# Fitting a minibinder to a Microcella sugar epimerase

A tyrosine in a short β-strand marks this site on the target, a sugar epimerase from Microcella (possibly just one domain of it). Helices flank the strand, and the binder is a 69-residue miniprotein. All structures here are computed, and every effect on binding comes from a model's assessment of the interface, not from measurement.

Target sequence: MFAAGAGEGSGAERKLTLDRDGAILLADAAVQAGVRRYVMVSARRADTFDPDSDDVFQVYLRAKSEADAAVRAHDDLDWTIVRPGGLTNDEGTGRVQVGDDVFGTIPRADVAAVLYALLVTGRGVGAQFELVSGDTPIAEAVAGL

Starting binder: GRGFLAVASKDRPAVVYFPSPNKKELQEILFAILKANPDIKVVQGFWGDDEPVPSKEEMLKVIEEALNQ

Structure prediction before any mutation:
């Protein structure tokens, strides 16, 4: 069924909604497979969206916020939600800042290193945190979750 | 595109969901994980911008492939 505001004419909004739907279906698939560990990359300040805005970035934040909420509702997952700041192609530094309201960017290589640390240590279950470049070694930041 | 990684570590299997419009970006994250621990088994699921979101059954198959490696 065609709906102009939600259809192909607003492609960016639809793509972002489809990304949210993917997170929900993948969480369900993980549960069905018996895999409890679920780590999702979301976005810094996802919950700050303006619900009355159809600006592309606000729709993006809303989709991330809704995906995060759906994952947090899973009592059958050992979930972690990582909310990085703006991703860059800079060389990784190995040092980050985690928190609830941090500001900045982060190299993709450092996001990857955080994801790896979460997987190998098992830390961060039930944690949602923002992640940017900073002064804390990644191993220390992950250990404090 | 969009993607996820099904990861089977030595001790703990996991799913990592990193929705990205850039397939190369997801592959760079994958390569960084594998570089840090080459014993981790990883299977990727991807879908393009003009493709429907994979069904739960399709995603499950990717996860099960990783578990059986």
């Amino acid at each position: 069924m065609f709906a102009a505001g939600a259809g192909e004419g607003s492609g960016a909004e639809r793509k972002l909604t489809l990304d949210r739907d993917g997170a929900i279906l993948l969480a369900d698939a993980a549960v069905q497979a018996g895999v409890r560990r679920y780590v999702m990359v979301s976005a810094r300040r996802a919950d700050t969206f303006d619900p009355d805005s159809d600006d592309v970035f606000q729709v993006y934040l809303r989709a991330k916020s809704e995906a995060d909420a759906a994952v947090r509702a899973h009592d059958d997952l050992d979930w972690t939600i990582v909310r990085p700041g703006g991703l860059t192609n800079d060389e990784g530094t190995g040092r980050v800042q985690v928190g609830d309201d941090v500001f900045g960017t982060i190299p993709r290589a450092d996001v990857a290193a955080v994801l790896y640390a979460l997987l190998v240590t098992g830390r961060g279950v039930g944690a949602q945190f923002e992640l940017v470049s900073g002064d804390t070694p990644i191993a220390e930041a992950v250990a404090g979750l | 595109g969009r993607g996820f990684l099904a990861v089977a570590s030595k001790d703990r299997p996991a799913v990592v969901y990193f929705p990205s419009p850039n397939k190369k970006e997801l592959q760079e994250i994958l390569f960084a994980i594998l570089k840090a621990n080459p014993d981790i088994k990883v299977v990727q699921g991807f879908w393009g911008d003009d493709e429907p979101v994979p069904s739960k059954e399709e995603m499950l198959k990717v996860i099960e492939e990783a578990l059986n490696q």

Each round makes substitutions in the current lead, the best design so far. They carry forward only if the result becomes the new lead.

## Round 1: Arg2Tyr/Pro54Arg

Binder Arg2, in the first strand, forms a salt bridge with target Asp19, while loop residue Pro54 grazes target Leu25. Predicted affinity is lower. Tyr2 finds no steady partner and Arg54 remains peripheral, so the lost charge pair is a plausible cause.

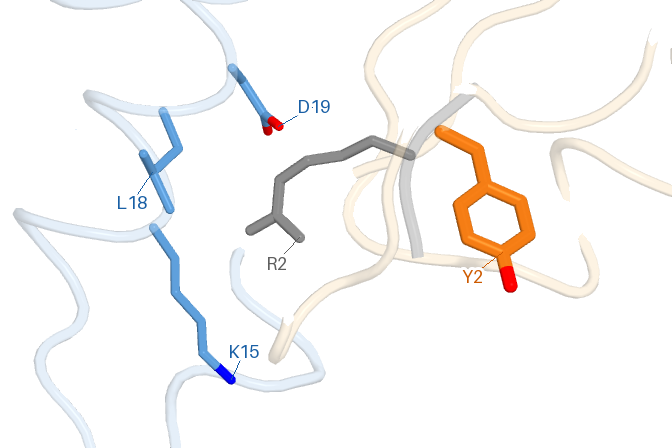
Arg2Tyr near target Lys15, Leu18 and Asp19, with the old side chain gray, the new one orange and the target's residues blue. Only one of the repeated predictions is pictured each time, with dashes for its possible hydrogen bonds; a bond that most other predictions lack is treated as absent in the text.

## Round 2: Val15Trp/Val53Trp

Binder Val15, in the second strand, makes backbone hydrogen bonds to target Arg37 and Val39, and its side chain nestles against target Leu26, Ala30 and Tyr38. The binder's loop residue Val53 touches target Leu18.

This design is far less likely to bind, by the model, which cannot place it reliably. Tryptophan may be too large for the space around position 15, though either substitution could be responsible.

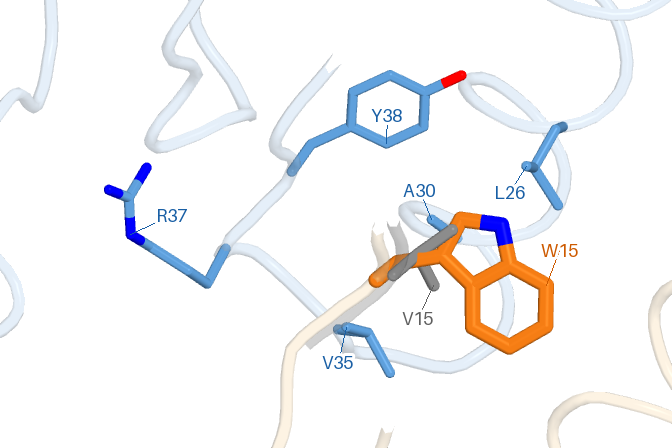
Val15Trp with target Leu26, Ala30, Val35, Arg37 and Tyr38.

## Round 3: Val7Ile/Val53Leu

In the binder's first strand, Val7 rests against target Leu119; Val53 meets target Leu18. The modelled interface is about as good as before. Ile7 keeps its partner, Leu53 shifts to target Asp21, Gly22 and Leu25, and binder Lys56 loses its hydrogen bond to target Gln32. Slightly larger aliphatic residues seem tolerated here.

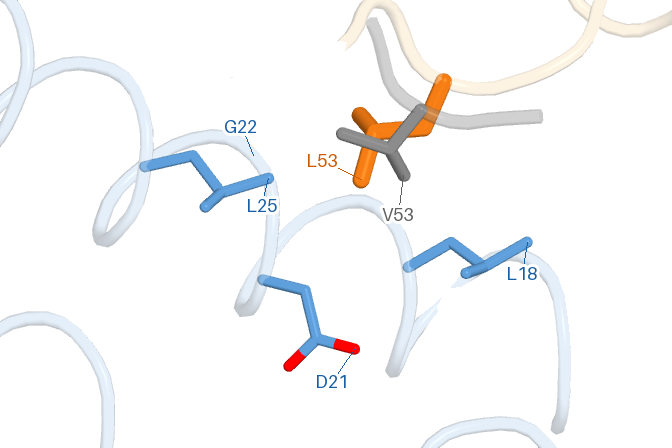
Val53Leu with target Leu18, Asp21, Gly22 and Leu25.

## Round 4: Phe4Ile/Asp49Phe

Binder Phe4, also in the first strand, leans on target Leu26, and loop residue Asp49 brushes target Lys15. Predicted affinity is essentially unchanged. Ile4 still reaches target Leu26, suggesting that this contact needs no aromatic ring, and Phe49 only skims target Leu18.

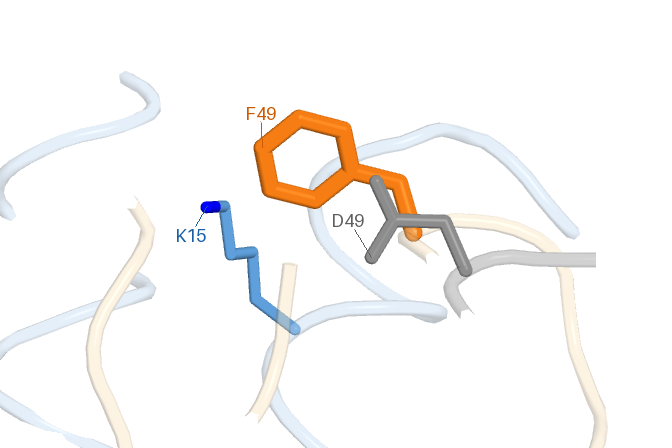
Asp49Phe beside target Lys15.

## Round 5: Phe4Leu/Leu60Gln

Binder Phe4 touches target Leu26, and Leu60, in the binder's second helix, lies against target Gln32 and Ala33. The modelled interface deteriorates. Leu4 has no steady contact, while Gln60 keeps the same neighbours but sets a polar amide beside alanine. Either change could weaken hydrophobic packing.

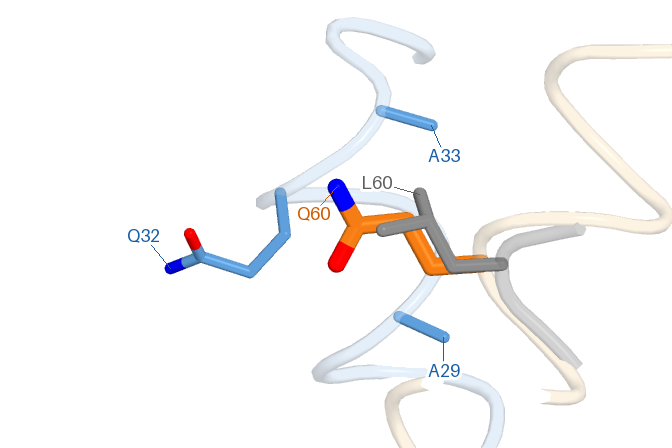
Leu60Gln with target Ala29, Gln32 and Ala33.

## Round 6: Ala14Asp/Tyr17Val

Both positions are in the binder's second strand. Ala14 touches target Arg37. Tyr17 pairs with the backbone of target Val39 and Val41, covers target Gly22, Ala23, Leu26 and Met40, and hydrogen-bonds to the backbone of target Asp19.

Predicted affinity is far lower. Asp14 forms no salt bridge with the arginine. Val17 touches target Leu26 and Tyr38 but loses the bonds to Asp19 and Val41, and binder Val15 loses packing too. Valine probably cannot span from strand to helix as tyrosine does.

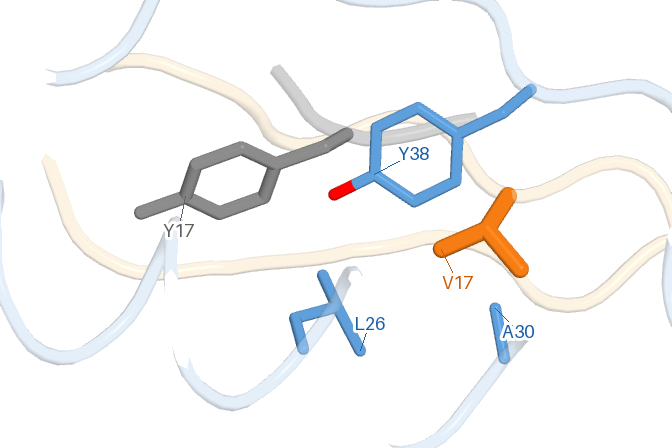
Tyr17Val with target Leu26, Ala30 and Tyr38, the old binder laid onto the new pose.

## Round 7: Pro19Ala/Ala32Pro

Binder Pro19, in the loop after the second strand, touches target Asp19. Ala32, in the binder's first helix, grazes target Ala112. The modelled interface improves, and this design becomes the current lead.

Ala19 keeps its contact and adds a backbone hydrogen bond to target Lys64. Pro32 settles against target Ala112, and binder Tyr17 gains contact with target Tyr38. A freer loop may help, as may a reshaped helix, since proline usually bends helices; the effects cannot be separated.

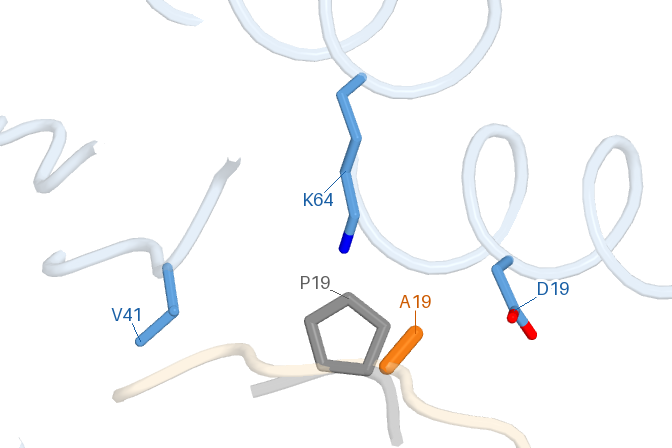
Pro19Ala with target Asp19, Val41 and Lys64.

## Round 8: Gly1Gln/Lys23Leu

Neither the binder's terminal Gly1 nor its first-helix Lys23 has a steady target contact. Predicted affinity is higher, so both substitutions join the current lead.

Gln1 remains unengaged, whereas Leu23 meets target Val41. Replacing a charge with a hydrophobic group beside that valine is the likelier explanation, though it is not tested alone. Binder Ala19 now rests against target Lys64 instead of hydrogen-bonding to it.

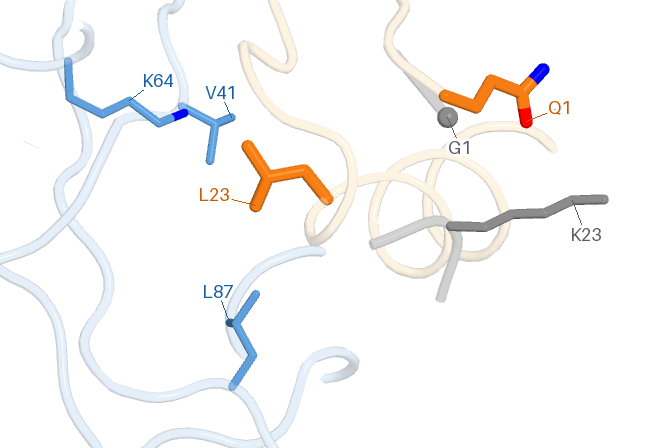
Lys23Leu and Gly1Gln with target Val41, Lys64 and Leu87, the old binder laid onto the new pose.

## Round 9: Phe4Ala/Ala14Pro

Binder Phe4 contacts target Leu26, and Ala14 contacts target Arg37. The model finds this design much less likely to bind. Ala4 falls short of the target, Pro14 hardly reaches the arginine, and binder Val15, Val16 and Tyr17 all lose contacts. Proline may distort the pairing strand, compounding the lost packing at position 4.

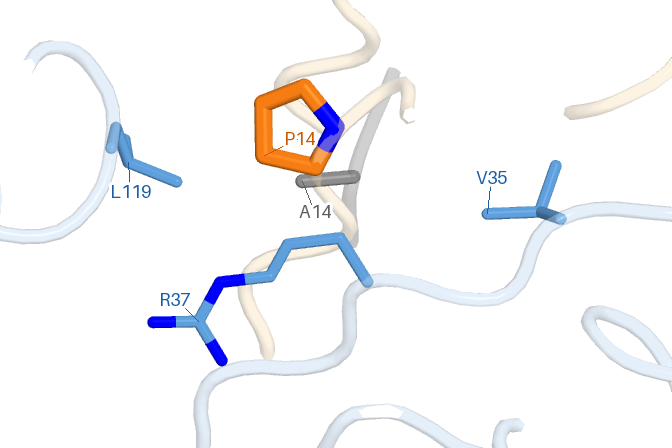
Ala14Pro with target Val35, Arg37 and Leu119.

## Round 10: Phe18Met/Leu26Asp

Binder Phe18, in the second strand, touches target Val41 and Leu115. Binder Leu26, in the first helix, sits among target Arg108, Val111, Ala112 and Leu115. Predicted affinity drops.

Met18 retains only the valine, and Asp26 trades its packing for a salt bridge with target Arg108. That charge pair apparently cannot make up for uncovering a hydrophobic patch.

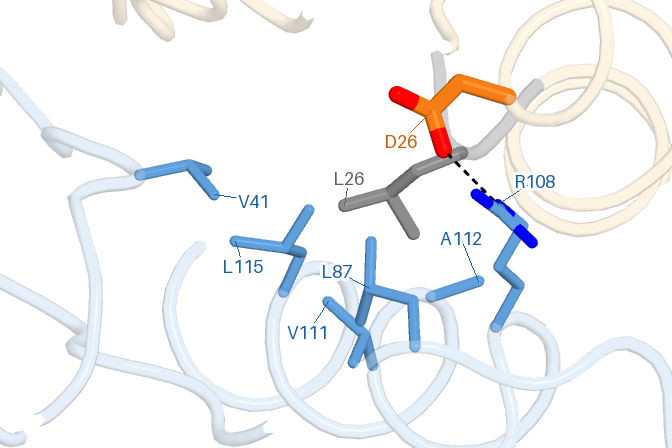
Leu26Asp with target Val41, Arg108, Val111, Ala112 and Leu115.

## Round 11: Glu25Leu/Leu34Phe

In the binder's first helix, Glu25 lightly touches target Arg108, and Leu34 lies against target Tyr116 and Leu119. The result is a poorer modelled interface. Leu25 gains target Arg108, Val111 and Ala112, and Phe34 keeps its partners, but binder Leu23 loses target Val41 and binder Leu26 loses target Ala112. The new packing may displace the old.

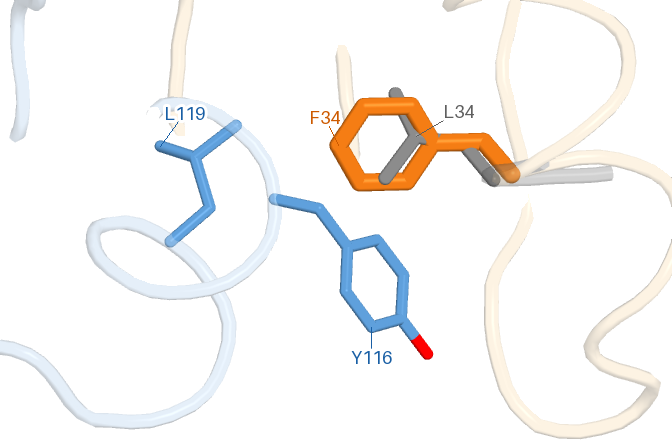
Leu34Phe with target Tyr116 and Leu119.

## Round 12: Arg12Met/Ile29Met

The binder's loop residue Arg12 touches target Val120 and Thr121 and hydrogen-bonds to the Val120 backbone. Ile29, in the first helix, meets target Arg108 and Ala112. Predicted affinity holds level. Met12 preserves the packing without the hydrogen bond, and Met29 adds target Ala109. A long, flexible side chain may suffice at position 12.

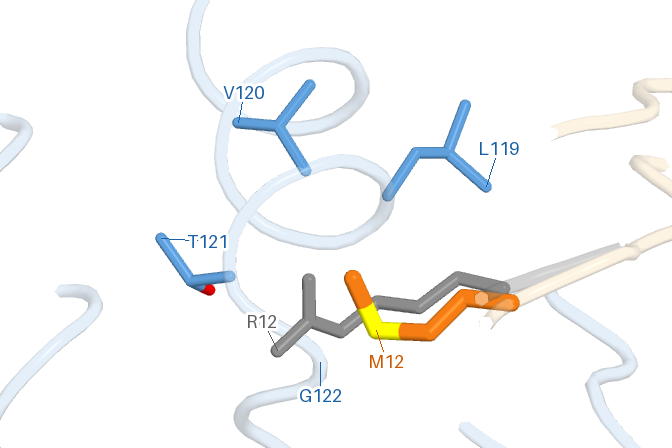
Arg12Met with target Leu119, Val120, Thr121 and Gly122.

## Round 13: Asn22Asp/Ile33Lys

In the binder's first helix, Asn22 skims target Tyr60, Leu87 and Arg108, while Ile33 rests on target Tyr116. By the model, binding is about as likely as before. Asp22 hydrogen-bonds to target Tyr60, with no evident net benefit. Lys33 still contacts target Tyr116, presumably through its hydrocarbon stem.

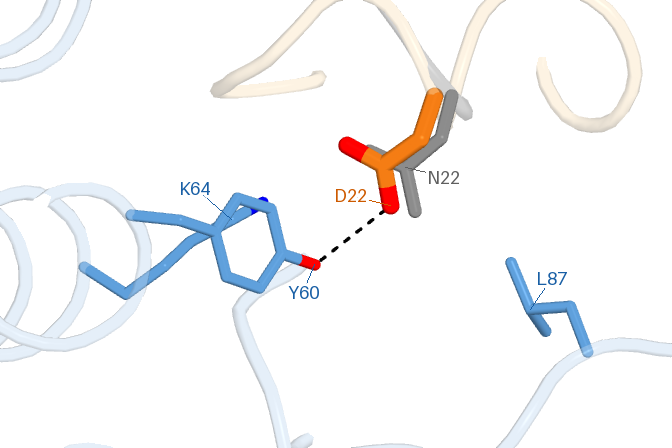
Asn22Asp with target Tyr60, Lys64 and Leu87.

## Round 14: Asn22Asp/Leu60Met

Binder Asn22 again starts with only glancing contacts, and Leu60 with target Gln32 and Ala33. The modelled interface deteriorates. Asp22 misses target Tyr60 this time, and Met60 exchanges target Ala33 for Ala29. Since Asn22Asp was tolerated in round 13, suspicion falls on the methionine, although the aspartate also sits differently.

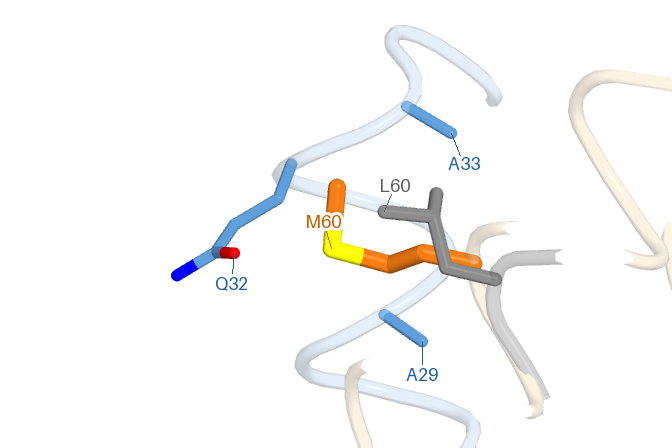
Leu60Met with target Ala29, Gln32 and Ala33.

## Round 15: Glu25Asn/Leu26Phe

Binder Glu25 grazes target Arg108, and binder Leu26 fills the patch from target Arg108 to Leu115. Binding becomes less likely in the model. Asn25 rests against the arginine, while Phe26 gains target Leu87 but leaves Ala112 and Leu115. A flat ring seems to fit this patch less well than a branched chain.

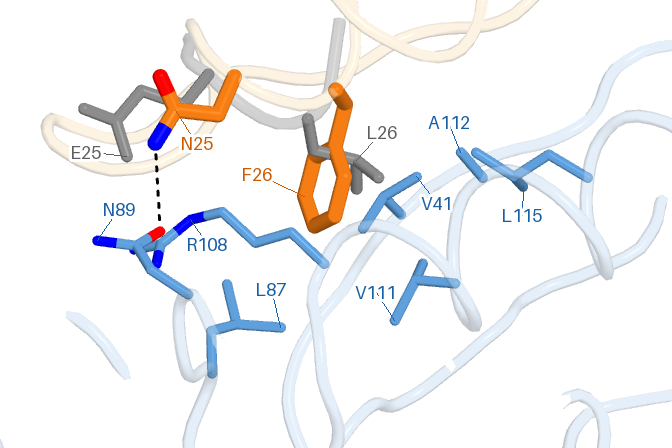
Leu26Phe and Glu25Asn with target Leu87, Arg108, Val111, Ala112 and Leu115.

## Round 16: Ser20Tyr/Leu26Trp

The binder's loop residue Ser20 hydrogen-bonds to target Lys64, and binder Leu26 occupies its hydrophobic patch. Predicted affinity is lower. Tyr20 abandons the lysine for target Leu16 and Asp19. Trp26, like phenylalanine, reaches target Leu87 and loses Ala112 and Leu115, while binder Leu23 slips off target Val41. Added bulk may unseat the helix.

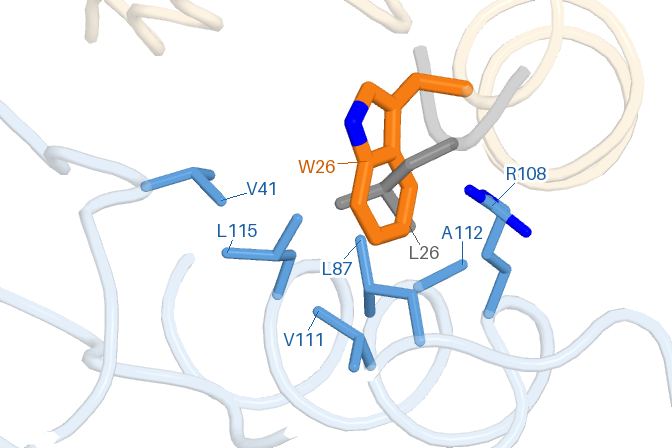
Leu26Trp with target Val41, Leu87, Arg108, Val111 and Leu115.

## Round 17: Val15Gln/Tyr17Phe

Binder Val15 and Tyr17 pair with the target's strand and press against the helix bearing target Leu26; Tyr17 also bonds to the target Asp19 backbone. The modelled interface deteriorates sharply.

Both new residues make only faint contact, and their backbone pairing disappears. Glutamine brings polarity into a hydrophobic space and phenylalanine lacks the hydrogen-bonding hydroxyl, so either could destabilize the strand's docking.

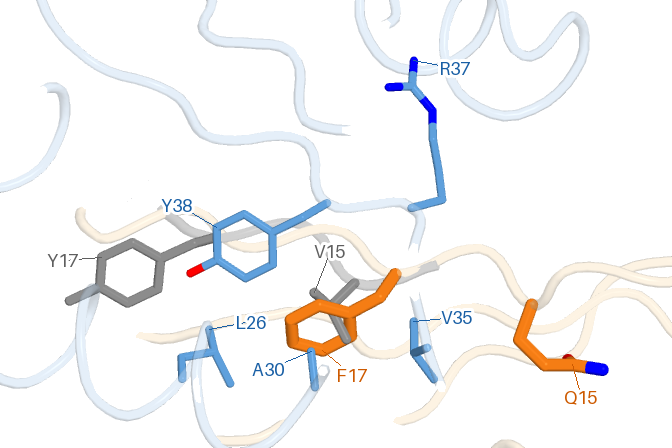
Tyr17Phe and Val15Gln with target Leu26, Ala30, Arg37 and Tyr38, the old binder laid onto the new pose.

## Round 18: Asp50Arg/Leu60Lys

The binder's loop residue Asp50 has no steady partner, and Leu60 touches target Gln32 and Ala33. Predicted affinity falls. Arg50 stays unengaged and Lys60 keeps the same neighbours, but binder Lys56 loses its hydrogen bond to target Gln32 and Met59 loses target Gly22. With glutamine and methionine also faring worse, position 60 appears to prefer leucine's compact, nonpolar shape.

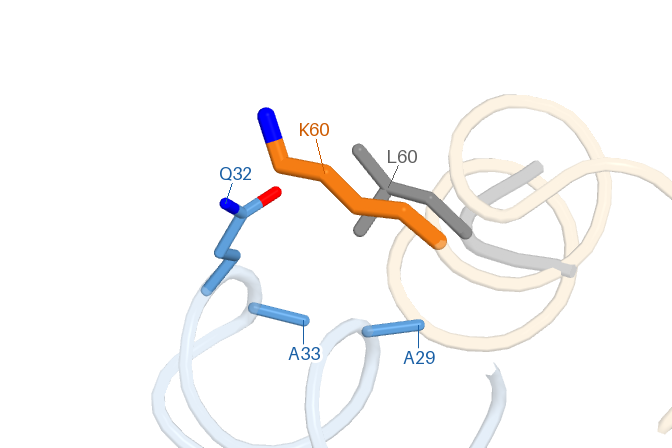
Leu60Lys with target Ala29, Gln32 and Ala33.

## Round 19: Arg12Leu/Leu26Tyr

Binder Arg12 engages target Val120 and Thr121, and binder Leu26 contacts target Arg108, Val111, Ala112 and Leu115. The design is less likely to bind, by the model. Leu12 merely brushes target Leu119 and Gly122, perhaps lacking methionine's reach. Tyr26 touches only target Leu87 and Val111, repeating the drift of the other aromatic rings.

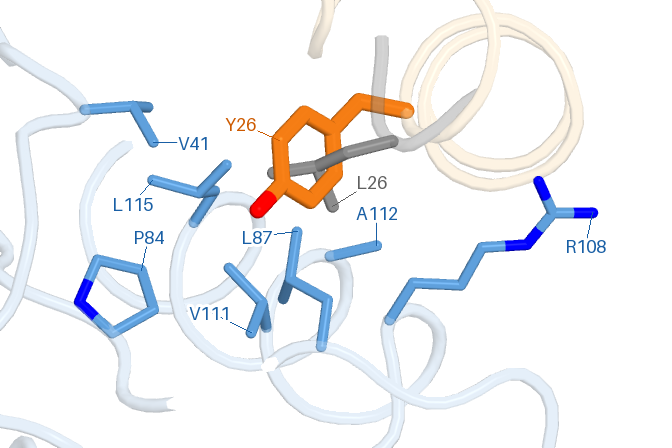
Leu26Tyr with target Leu87, Arg108, Val111, Ala112 and Leu115.

## The best design and what the target wants

The best design comes from round 8 and carries Gly1Gln/Pro19Ala/Lys23Leu/Ala32Pro. Its predicted binding is far better than the starting binder's, and the model is confident in its interface.

Final binder: QRGFLAVASKDRPAVVYFASPNLKELQEILFPILKANPDIKVVQGFWGDDEPVPSKEEMLKVIEEALNQ

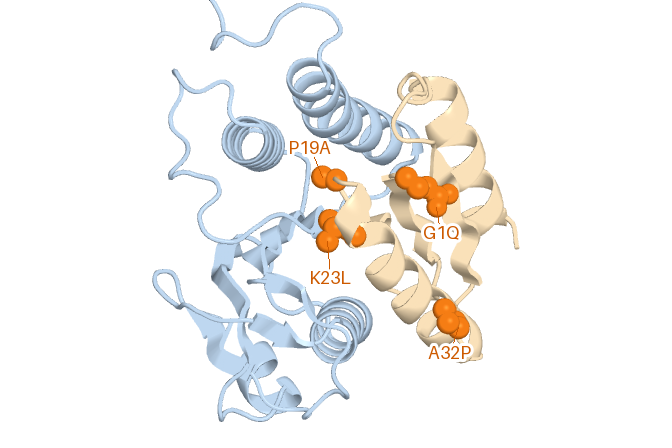
The final complex, with the target pale blue, the binder pale orange and side chains that differ from the start as orange spheres.

The predictions favor a binder strand paired with target Arg37 to Val41, with small, nonpolar Val15 beside target Ala30 and Tyr17 reaching the target Asp19 backbone. Every round altering binder position 14, 15 or 17 fares far worse, although substitutions always come in pairs.

Around that strand, the model prefers aliphatic side chains: binder Leu23 against target Val41, binder Leu26 against target Ala112 and Leu115, and binder Leu60 against target Ala33. It also favors retaining binder Arg2 opposite target Asp19, phenylalanine or isoleucine at position 4, a long side chain at 12, and the Ala19/Pro32 combination.

The predictions argue against proline or polar replacements at the pairing strand's positions 14 and 15, valine or phenylalanine at 17, aspartate or aromatic rings at 26, and long, flexible residues at 60. Above all, they disfavor new contacts that come at the cost of the existing hydrophobic fit.